Researcher: What stands out at this site is a tyrosine on a target helix, offering both an aromatic ring and a hydroxyl amid a mostly greasy, alanine- and leucine-rich surface. The target is a putative zinc-finger domain-containing protein from Bacteria, and the binder is a 66-residue minibinder.
Target sequence: MNCREIAEFLNDYVAGTLPDAIHSEFEEHLALCPDCQAYLDGYRKTIALLGELSRAAAADAPPAPEDLIQAILAARQRH
Starting binder, the first reference: MSPEELRELRRALARYLREARRKSPRAFLLAMASFARPLDAAGLSPRDRGLQTRAFHDITTEIEAQ

In silico complex, binder last:
Amino acid sequence: MNCREIAEFLNDYVAGTLPDAIHSEFEEHLALCPDCQAYLDGYRKTIALLGELSRAAAADAPPAPEDLIQAILAARQRH
Amino acid sequence: MSPEELRELRRALARYLREARRKSPRAFLLAMASFARPLDAAGLSPRDRGLQTRAFHDITTEIEAQ
């Protein structure tokens, strides 16, 4: 497993839904790669931040810009 | 999500967050909160949500390193 594959499986690893063989390969790579360890740590903090921001749903948060909304919707609708 | 769609998302998100960062720390926080709302509301597949969350992480990390 290489650093690009770490990013591919990152969501499933954090969610605990990786098949056992892939989970073991993921953790073996993490043990040997400080850059991937740091990336995972930062990604977990980002997930927590987005969760807090979503729940807080501050009334004074501005609407997302239109082109960002369209990019998200386009990705959703093409499936 | 197609590679082109991901590239467009990253470009739009980077422009939005960098502009907010230039304005103020509060504007940057509000821009991040605004991004969180579309992710939560859009009903994206787990894979597409992951791609968008990774884009957000990469871009905010790059901005904060400046």
């Amino acid at each position: 497993m290489n650093c690009r594959e770490i990013a591919e499986f990152l969501n499933d690893y954090v969610a605990g839904t990786l098949p056992d063989a892939i989970h073991s390969e993921f953790e073996e790579h993490l043990a040997l790669c400080p850059d991937c360890q740091a990336y995972l740590d930062g990604y977990r903090k980002t997930i927590a931040l987005l969760g807090e921001l979503s729940r807080a749903a501050a009334a004074d948060a501005p609407p997302a810009p239109e082109d960002l909304i369209q990019a998200i919707l386009a990705a959703r609708q093409r499936h | 999500m197609s590679p082109e769609e991901l590239r467009e998302l990253r470009r739009a998100l980077a422009r939005y967050l960098r502009e907010a960062r230039r304005k103020s720390p509060r504007a940057f926080l509000l821009a991040m909160a605004s991004f969180a709302r579309p992710l939560d509301a859009a009903g994206l597949s787990p894979r597409d949500r992951g791609l968008q969350t990774r884009a957000f992480h990469d871009i905010t990390t790059e901005i904060e390193a400046q």
Who meets that tyrosine?

Modeller: It is the target's Y39, and the binder's helix 3 meets it through H57 and D58. Helices 1 and 2 cover the target's leucines and alanines. Every structure and every outcome we discuss is computed; none has been measured.

Researcher: Start in helix 1, where the binder's A12 rests against the target's D67. After A to S at position 12, how well does the binder bind?

Modeller: Probably less well than before, so the reference stays. The model settles on no reliable placement for the mutant, so there are no new contacts to read. Serine is only slightly larger and more polar, and the contacts don't explain the loss.

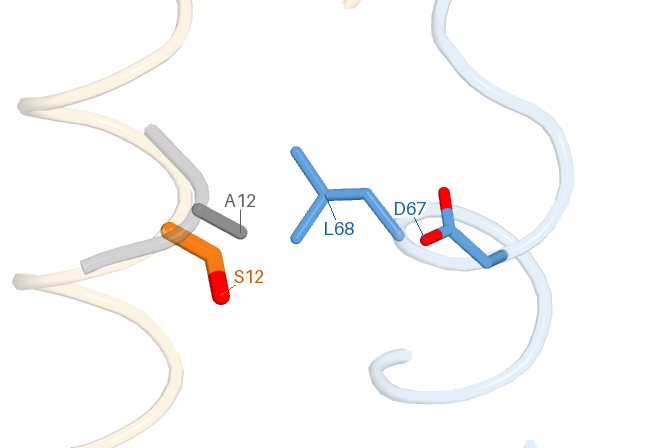
A12S in close-up, with the old side chain gray, the new one orange and target residues D67 and L68 blue. Throughout, dashed lines are the polar contacts of just the one model drawn; the text goes by what most predictions agree on, which may be fewer bonds.

Researcher: The binder's M1, in the loop before helix 1, lies against the target's A75. Good or bad for binding: M to W at position 1?

Modeller: Bad, by prediction, and the reference is unchanged. No trustworthy pose emerges here either. Tryptophan's bulk may be hard to fit at this edge, though that is only an inference.

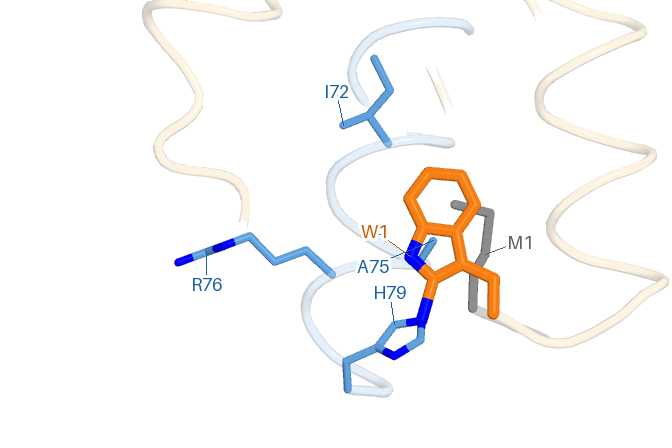
M1W in close-up, with target residues I72, A75, R76 and H79.

Researcher: In helix 2, the binder's M32 sits at the fringe of the target's L49, L50 and L53. How does M to Y at position 32 change affinity?

Modeller: It probably lowers it, and the reference holds. The interface can't be modelled with confidence, so the new contacts are unknown. A bulkier, more polar side chain may suit this leucine-lined edge less well than methionine.

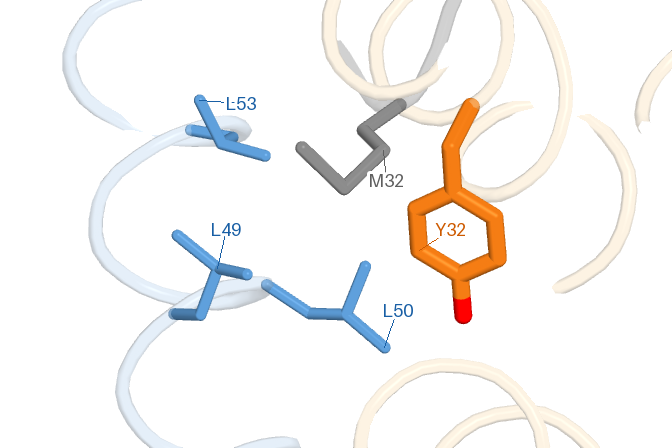
M32Y laid onto the earlier design's pose, near target residues L49, L50 and L53.

Researcher: Back in helix 1, the binder's Y16 lies against the target's P65. Would the Y to R mutant at position 16 bind better or worse than the reference?

Modeller: Worse than the reference, the predictions say, so Y16 remains. Again the model gives no dependable pose. The likely cost is the aromatic surface that tyrosine offers to proline, which arginine's charged chain replaces poorly.

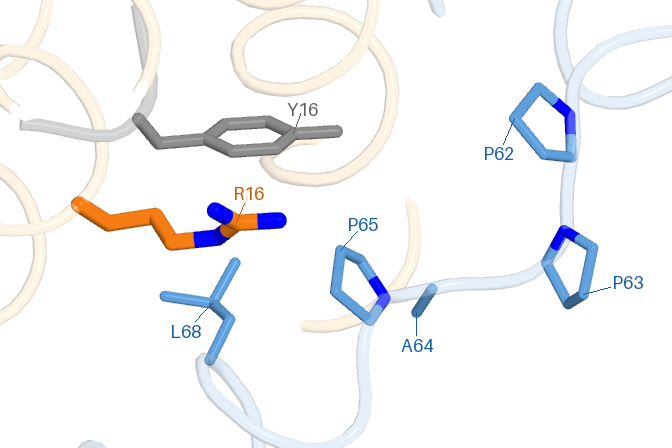
Y16R in close-up, with target residues P62, P63, A64, P65 and L68.

Researcher: Now two substitutions together: L to F at position 9 and R to Q at position 54. The binder's L9, in helix 1, touches the target's A71; its R54, in helix 3, lies on A7 and Y43. Is the pair's effect on affinity positive, negative or null?

Modeller: Positive, and predicted to be large; the double mutant becomes the reference. F9 now reaches the target's L68, A71 and I72. Q54 hydrogen-bonds to N11, Y39 and the backbone of A7, while still resting on Y43. A larger greasy ring and an uncharged amide both plausibly suit their surroundings, but nothing here separates their contributions.

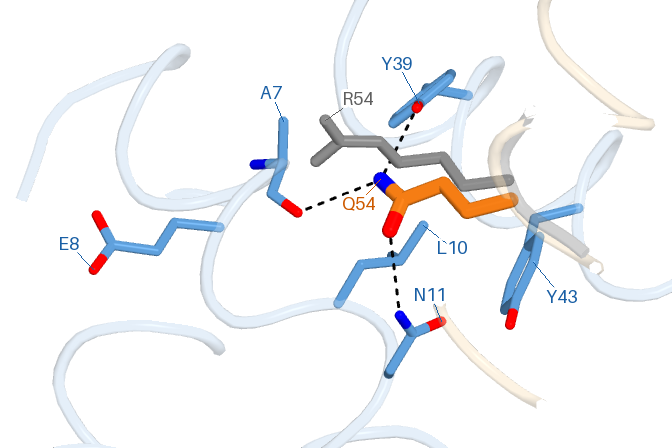
R54Q in close-up, with target residues A7, E8, L10, N11, Y39 and Y43.

Researcher: The binder's L44, in the loop after helix 2, covers part of the target's R76. Is binding gained or reduced with L to Q at position 44?

Modeller: Reduced, by prediction, so L44 stays in the reference. Q44 only grazes the target's I72 and loses R76. Elsewhere, the salt bridge between the binder's R26 and the target's D60 disappears. Glutamine's polarity probably serves this spot less well than leucine's greasy surface.

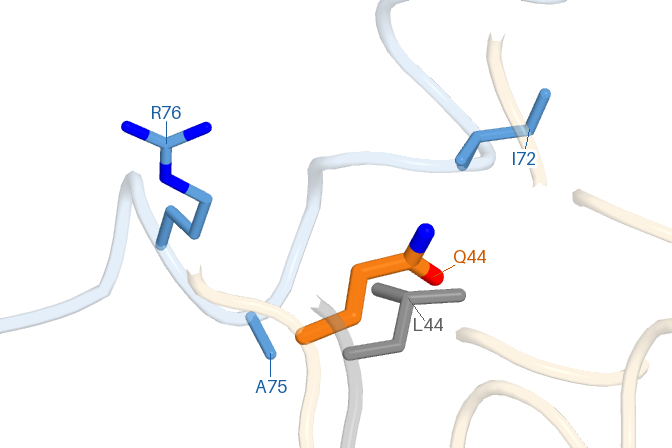
L44Q in close-up, with target residues I72, A75 and R76.

Researcher: In helix 2, the binder's L30 lies against the target's D60 and A61. After L to E at position 30, how well does the binder bind?

Modeller: Probably less well than before, and the reference is kept. E30 shifts to the target's P62, and the R26 salt bridge with D60 is lost. Placing a negative charge close to the target's own negative D60 is a plausible cause.

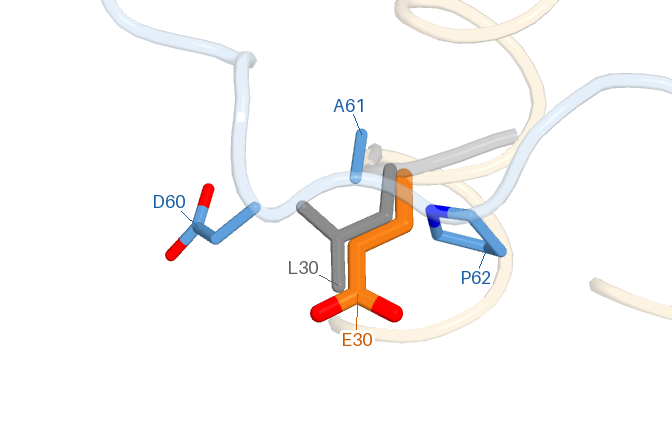
L30E in close-up, with target residues D60, A61 and P62.

Researcher: The binder's H57, in helix 3, nestles among the target's Y39, G42, Y43 and T46, with a hydrogen bond to T46. Good or bad for binding: H to N at position 57?

Modeller: Bad, and by a wide predicted margin; H57 stays. The model finds no convincing pose for the mutant. Asparagine is polar but smaller and has no aromatic ring, so it probably can't fill the space between the two tyrosines as histidine does.

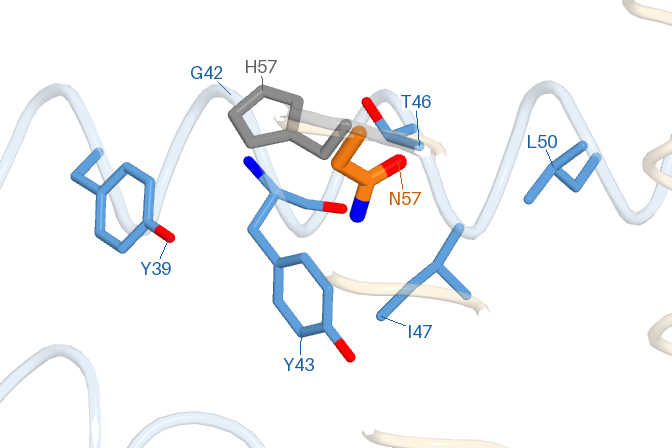
H57N laid onto the earlier design's pose, near target residues Y39, G42, Y43, T46, I47 and L50.

Researcher: Another pair: M to Y at position 1 and Q to F at position 54. The binder's M1 touches the target's A75, while Q54 has its hydrogen bonds to N11, Y39 and A7's backbone. How do the two together change affinity?

Modeller: They probably lower it, and by a lot, so the reference stands. No reliable pose is available to show why. Phenylalanine can't make glutamine's side-chain hydrogen bonds, which may matter, but the blame can't be divided between the two positions.

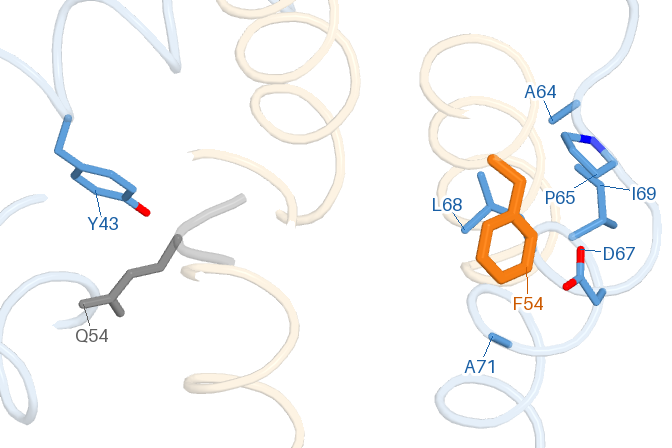
Q54F laid onto the earlier design's pose, with target residues Y43, A64, P65, D67, L68, I69 and A71.

Researcher: In helix 2, the binder's P38 lies on the target's I69 and I72. Would the P to A mutant at position 38 bind better or worse than the reference?

Modeller: Better than the reference, by prediction, and A38 is carried forward. A38 itself has little contact left, just a brush with I72. Nearby, R37 gains a hydrogen bond to the backbone of the target's A61, and T53 reaches L50. Alanine generally suits a helix better than proline, which may help, but the contacts alone don't settle it.

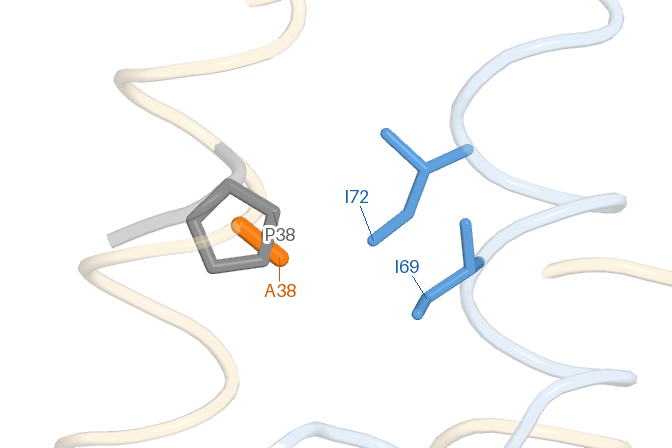
P38A in close-up, with target residues I69 and I72.

Researcher: The binder's Q52, in helix 3, touches the target's I72 and hydrogen-bonds to its backbone. Is the effect of Q to P at position 52 positive, negative or null?

Modeller: Negative, the predictions suggest, so Q52 remains. P52 rests on the target's A75 instead, and the side-chain hydrogen bond to I72 is gone. Proline has no amide side chain to replace it, a likely part of the cost.

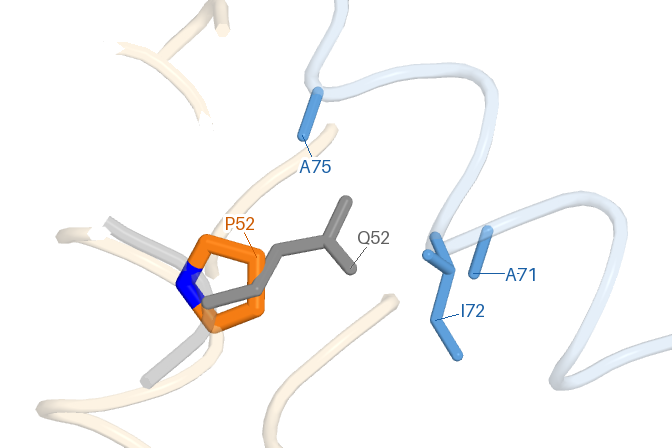
Q52P in close-up, with target residues A71, I72 and A75.

Researcher: Return to the binder's M1, still lying against the target's A75. Is binding gained or reduced with M to S at position 1?

Modeller: Gained, by prediction, and S1 enters the reference. It still touches A75 and adds a side-chain hydrogen bond to that residue's backbone, plus a backbone-to-backbone one with R76. Farther off, the binder's R47 forms a salt bridge with the target's D12. A small polar side chain plausibly fits beside this exposed backbone.

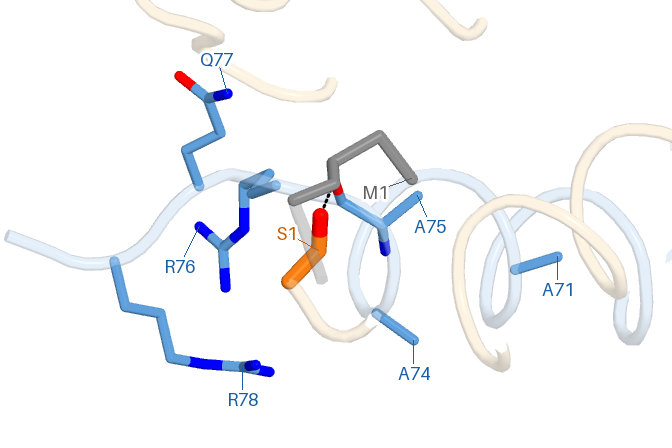
M1S in close-up, with target residues A71, A74, A75, R76, Q77 and R78.

Researcher: Next to H57, the binder's D58 touches the target's Y39 and hydrogen-bonds to it. After D to H at position 58, how well does the binder bind?

Modeller: Probably much less well than before; D58 stays. H58 scarcely meets Y39, and Q54 loses its own hydrogen bond to that tyrosine. H57 gains one to the backbone of Y43, evidently not enough to compensate. Losing aspartate's carboxylate beside the tyrosine is the likely problem.

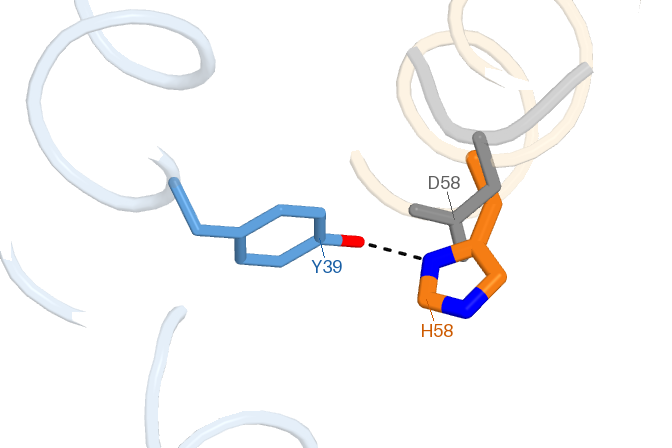
D58H in close-up, with target residue Y39.

Researcher: Same position, same starting contacts with Y39, but a small side chain. Good or bad for binding: D to S at position 58?

Modeller: Bad, again with a large predicted drop, and the reference is unchanged. The contacts shift just as they do with histidine: slight contact with Y39, no Q54 bond to it, and a new H57 bond to Y43's backbone. Since a larger and a smaller replacement both fail in the predictions, the missing carboxylate explains more than size does.

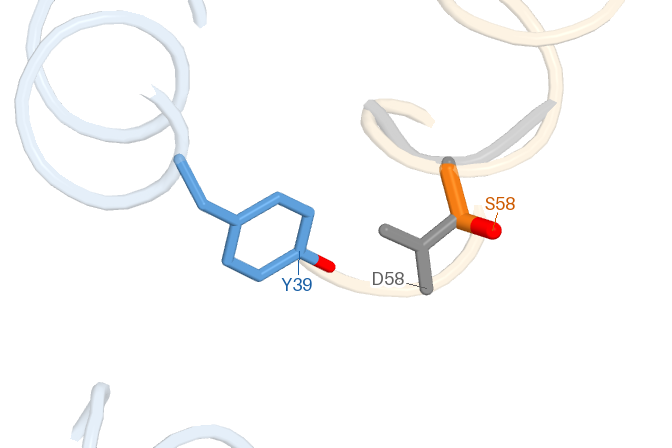
D58S in close-up, with target residue Y39.

Researcher: At position 30 in helix 2, the binder's leucine now lies on the target's D60. How does L to V change affinity?

Modeller: It probably leaves it unchanged, so L30 is kept. V30 moves to the target's P62, while F9 and A12 both lose L68. Valine is smaller but still greasy and uncharged, which may be why it is tolerated where glutamate isn't.

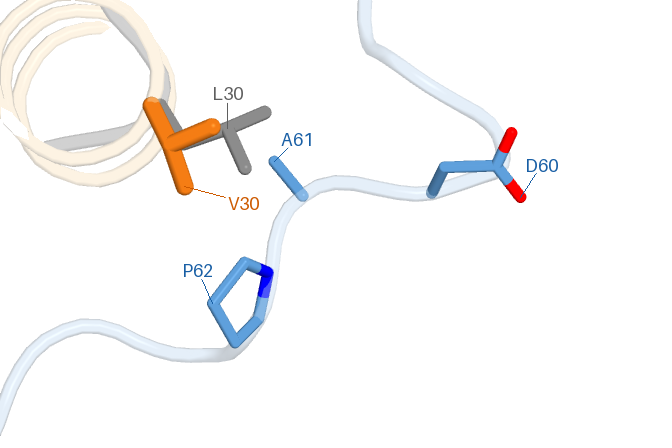
L30V in close-up, with target residues D60, A61 and P62.

Researcher: The binder's R37, in helix 2, lies on the target's A58 and hydrogen-bonds to the backbones of A58 and A61. Would the R to N mutant at position 37 bind better or worse than the reference?

Modeller: Neither; it is predicted to be about the same, and R37 stays. N37 keeps A58, including the backbone hydrogen bond, but gives up A61. A shorter polar side chain apparently does enough here.

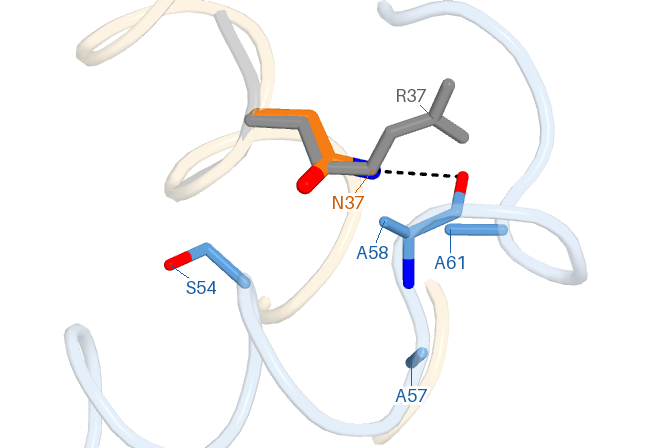
R37N in close-up, with target residues S54, A57, A58 and A61.

Researcher: Now R to E at position 37 together with Q to E at position 52. The binder's R37 has those bonds to A58 and A61, and Q52 has its bond to I72's backbone. Is the effect positive, negative or null?

Modeller: Negative, and predicted to be large, so neither substitution is kept. E37 merely skims S54, A57 and A58, E52 skims A75, and all those hydrogen bonds vanish. Two added negative charges may suit these surfaces badly, but the pair doesn't show which one matters more.

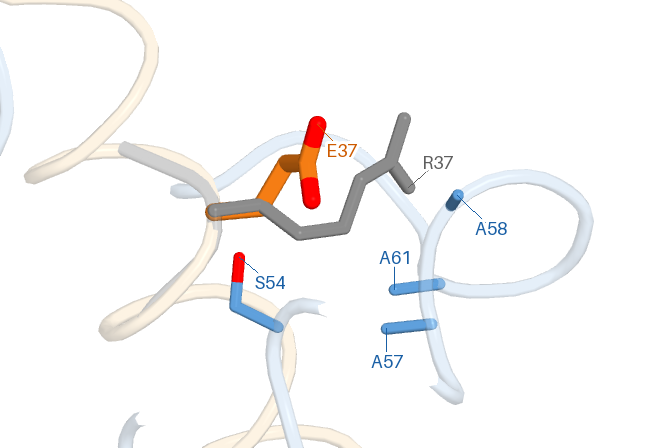
R37E in close-up, with target residues S54, A57, A58 and A61.

Researcher: In helix 1, the binder's E5 touches the target's A74 and forms a salt bridge with R78. Is binding gained or reduced with E to L at position 5?

Modeller: Neither; the predictions leave it unchanged, and E5 is retained. L5 still touches A74 but can't pair with R78's charge. Leucine's greasy surface may offset the lost salt bridge.

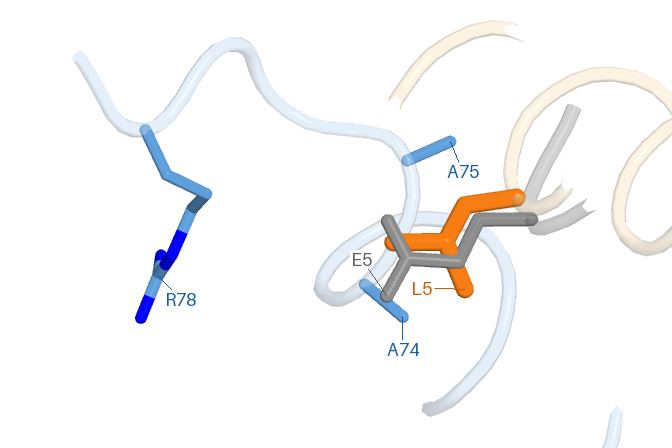
E5L in close-up, with target residues A74, A75 and R78.

Researcher: Which design stands as the overall best?

Modeller: The reference carrying M1S, L9F, P38A and R54Q, predicted to bind far better than the starting design.
Best design: SSPEELREFRRALARYLREARRKSPRAFLLAMASFARALDAAGLSPRDRGLQTQAFHDITTEIEAQ

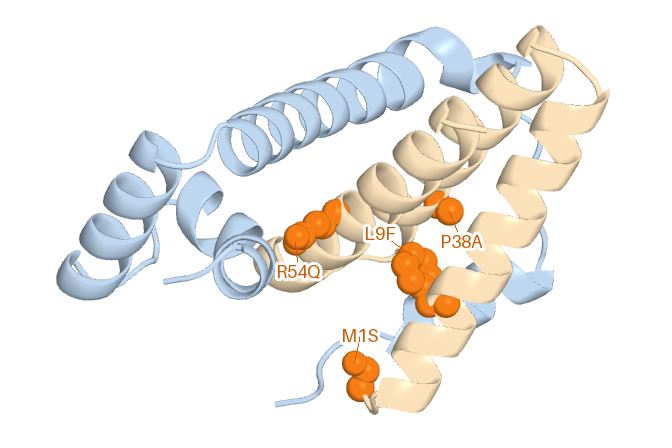
The whole final complex, target pale blue and binder pale orange, with the side chains that differ from the start as orange spheres.

Researcher: So what does this target want from a binder?

Modeller: Above all, the predictions favor a polar, well-fitted helix 3 against the target's tyrosines. Position 58 wants aspartate for Y39; histidine and serine both cost a lot. Position 57 wants histidine between Y39 and Y43, not asparagine. Glutamine at 54 suits the mixed surface of A7, Y39 and Y43, though its benefit was seen only alongside F9, and phenylalanine's failure there only alongside Y1. At 52, glutamine is favored over proline.

Researcher: And the greasier side?

Modeller: Helix 1 does well with phenylalanine at 9 over L68, A71 and I72, with the same caveat about its partner. Keep tyrosine at 16 by P65 and alanine at 12. In helix 2, position 30 accepts leucine or valine but not glutamate near D60; methionine is favored at 32, and alanine over proline at 38. Leucine at 44 covers I72 and R76 better than glutamine.

Researcher: Where is there freedom, and what should be avoided?

Modeller: Position 5 tolerates glutamate or leucine, and 37 tolerates arginine or asparagine. At position 1, small serine beside A75 is favored over methionine, while tryptophan does worse. Avoid negative charge at 30, be wary of it at 37 and 52, where it was tried only as a pair, and don't give up the aspartate facing Y39.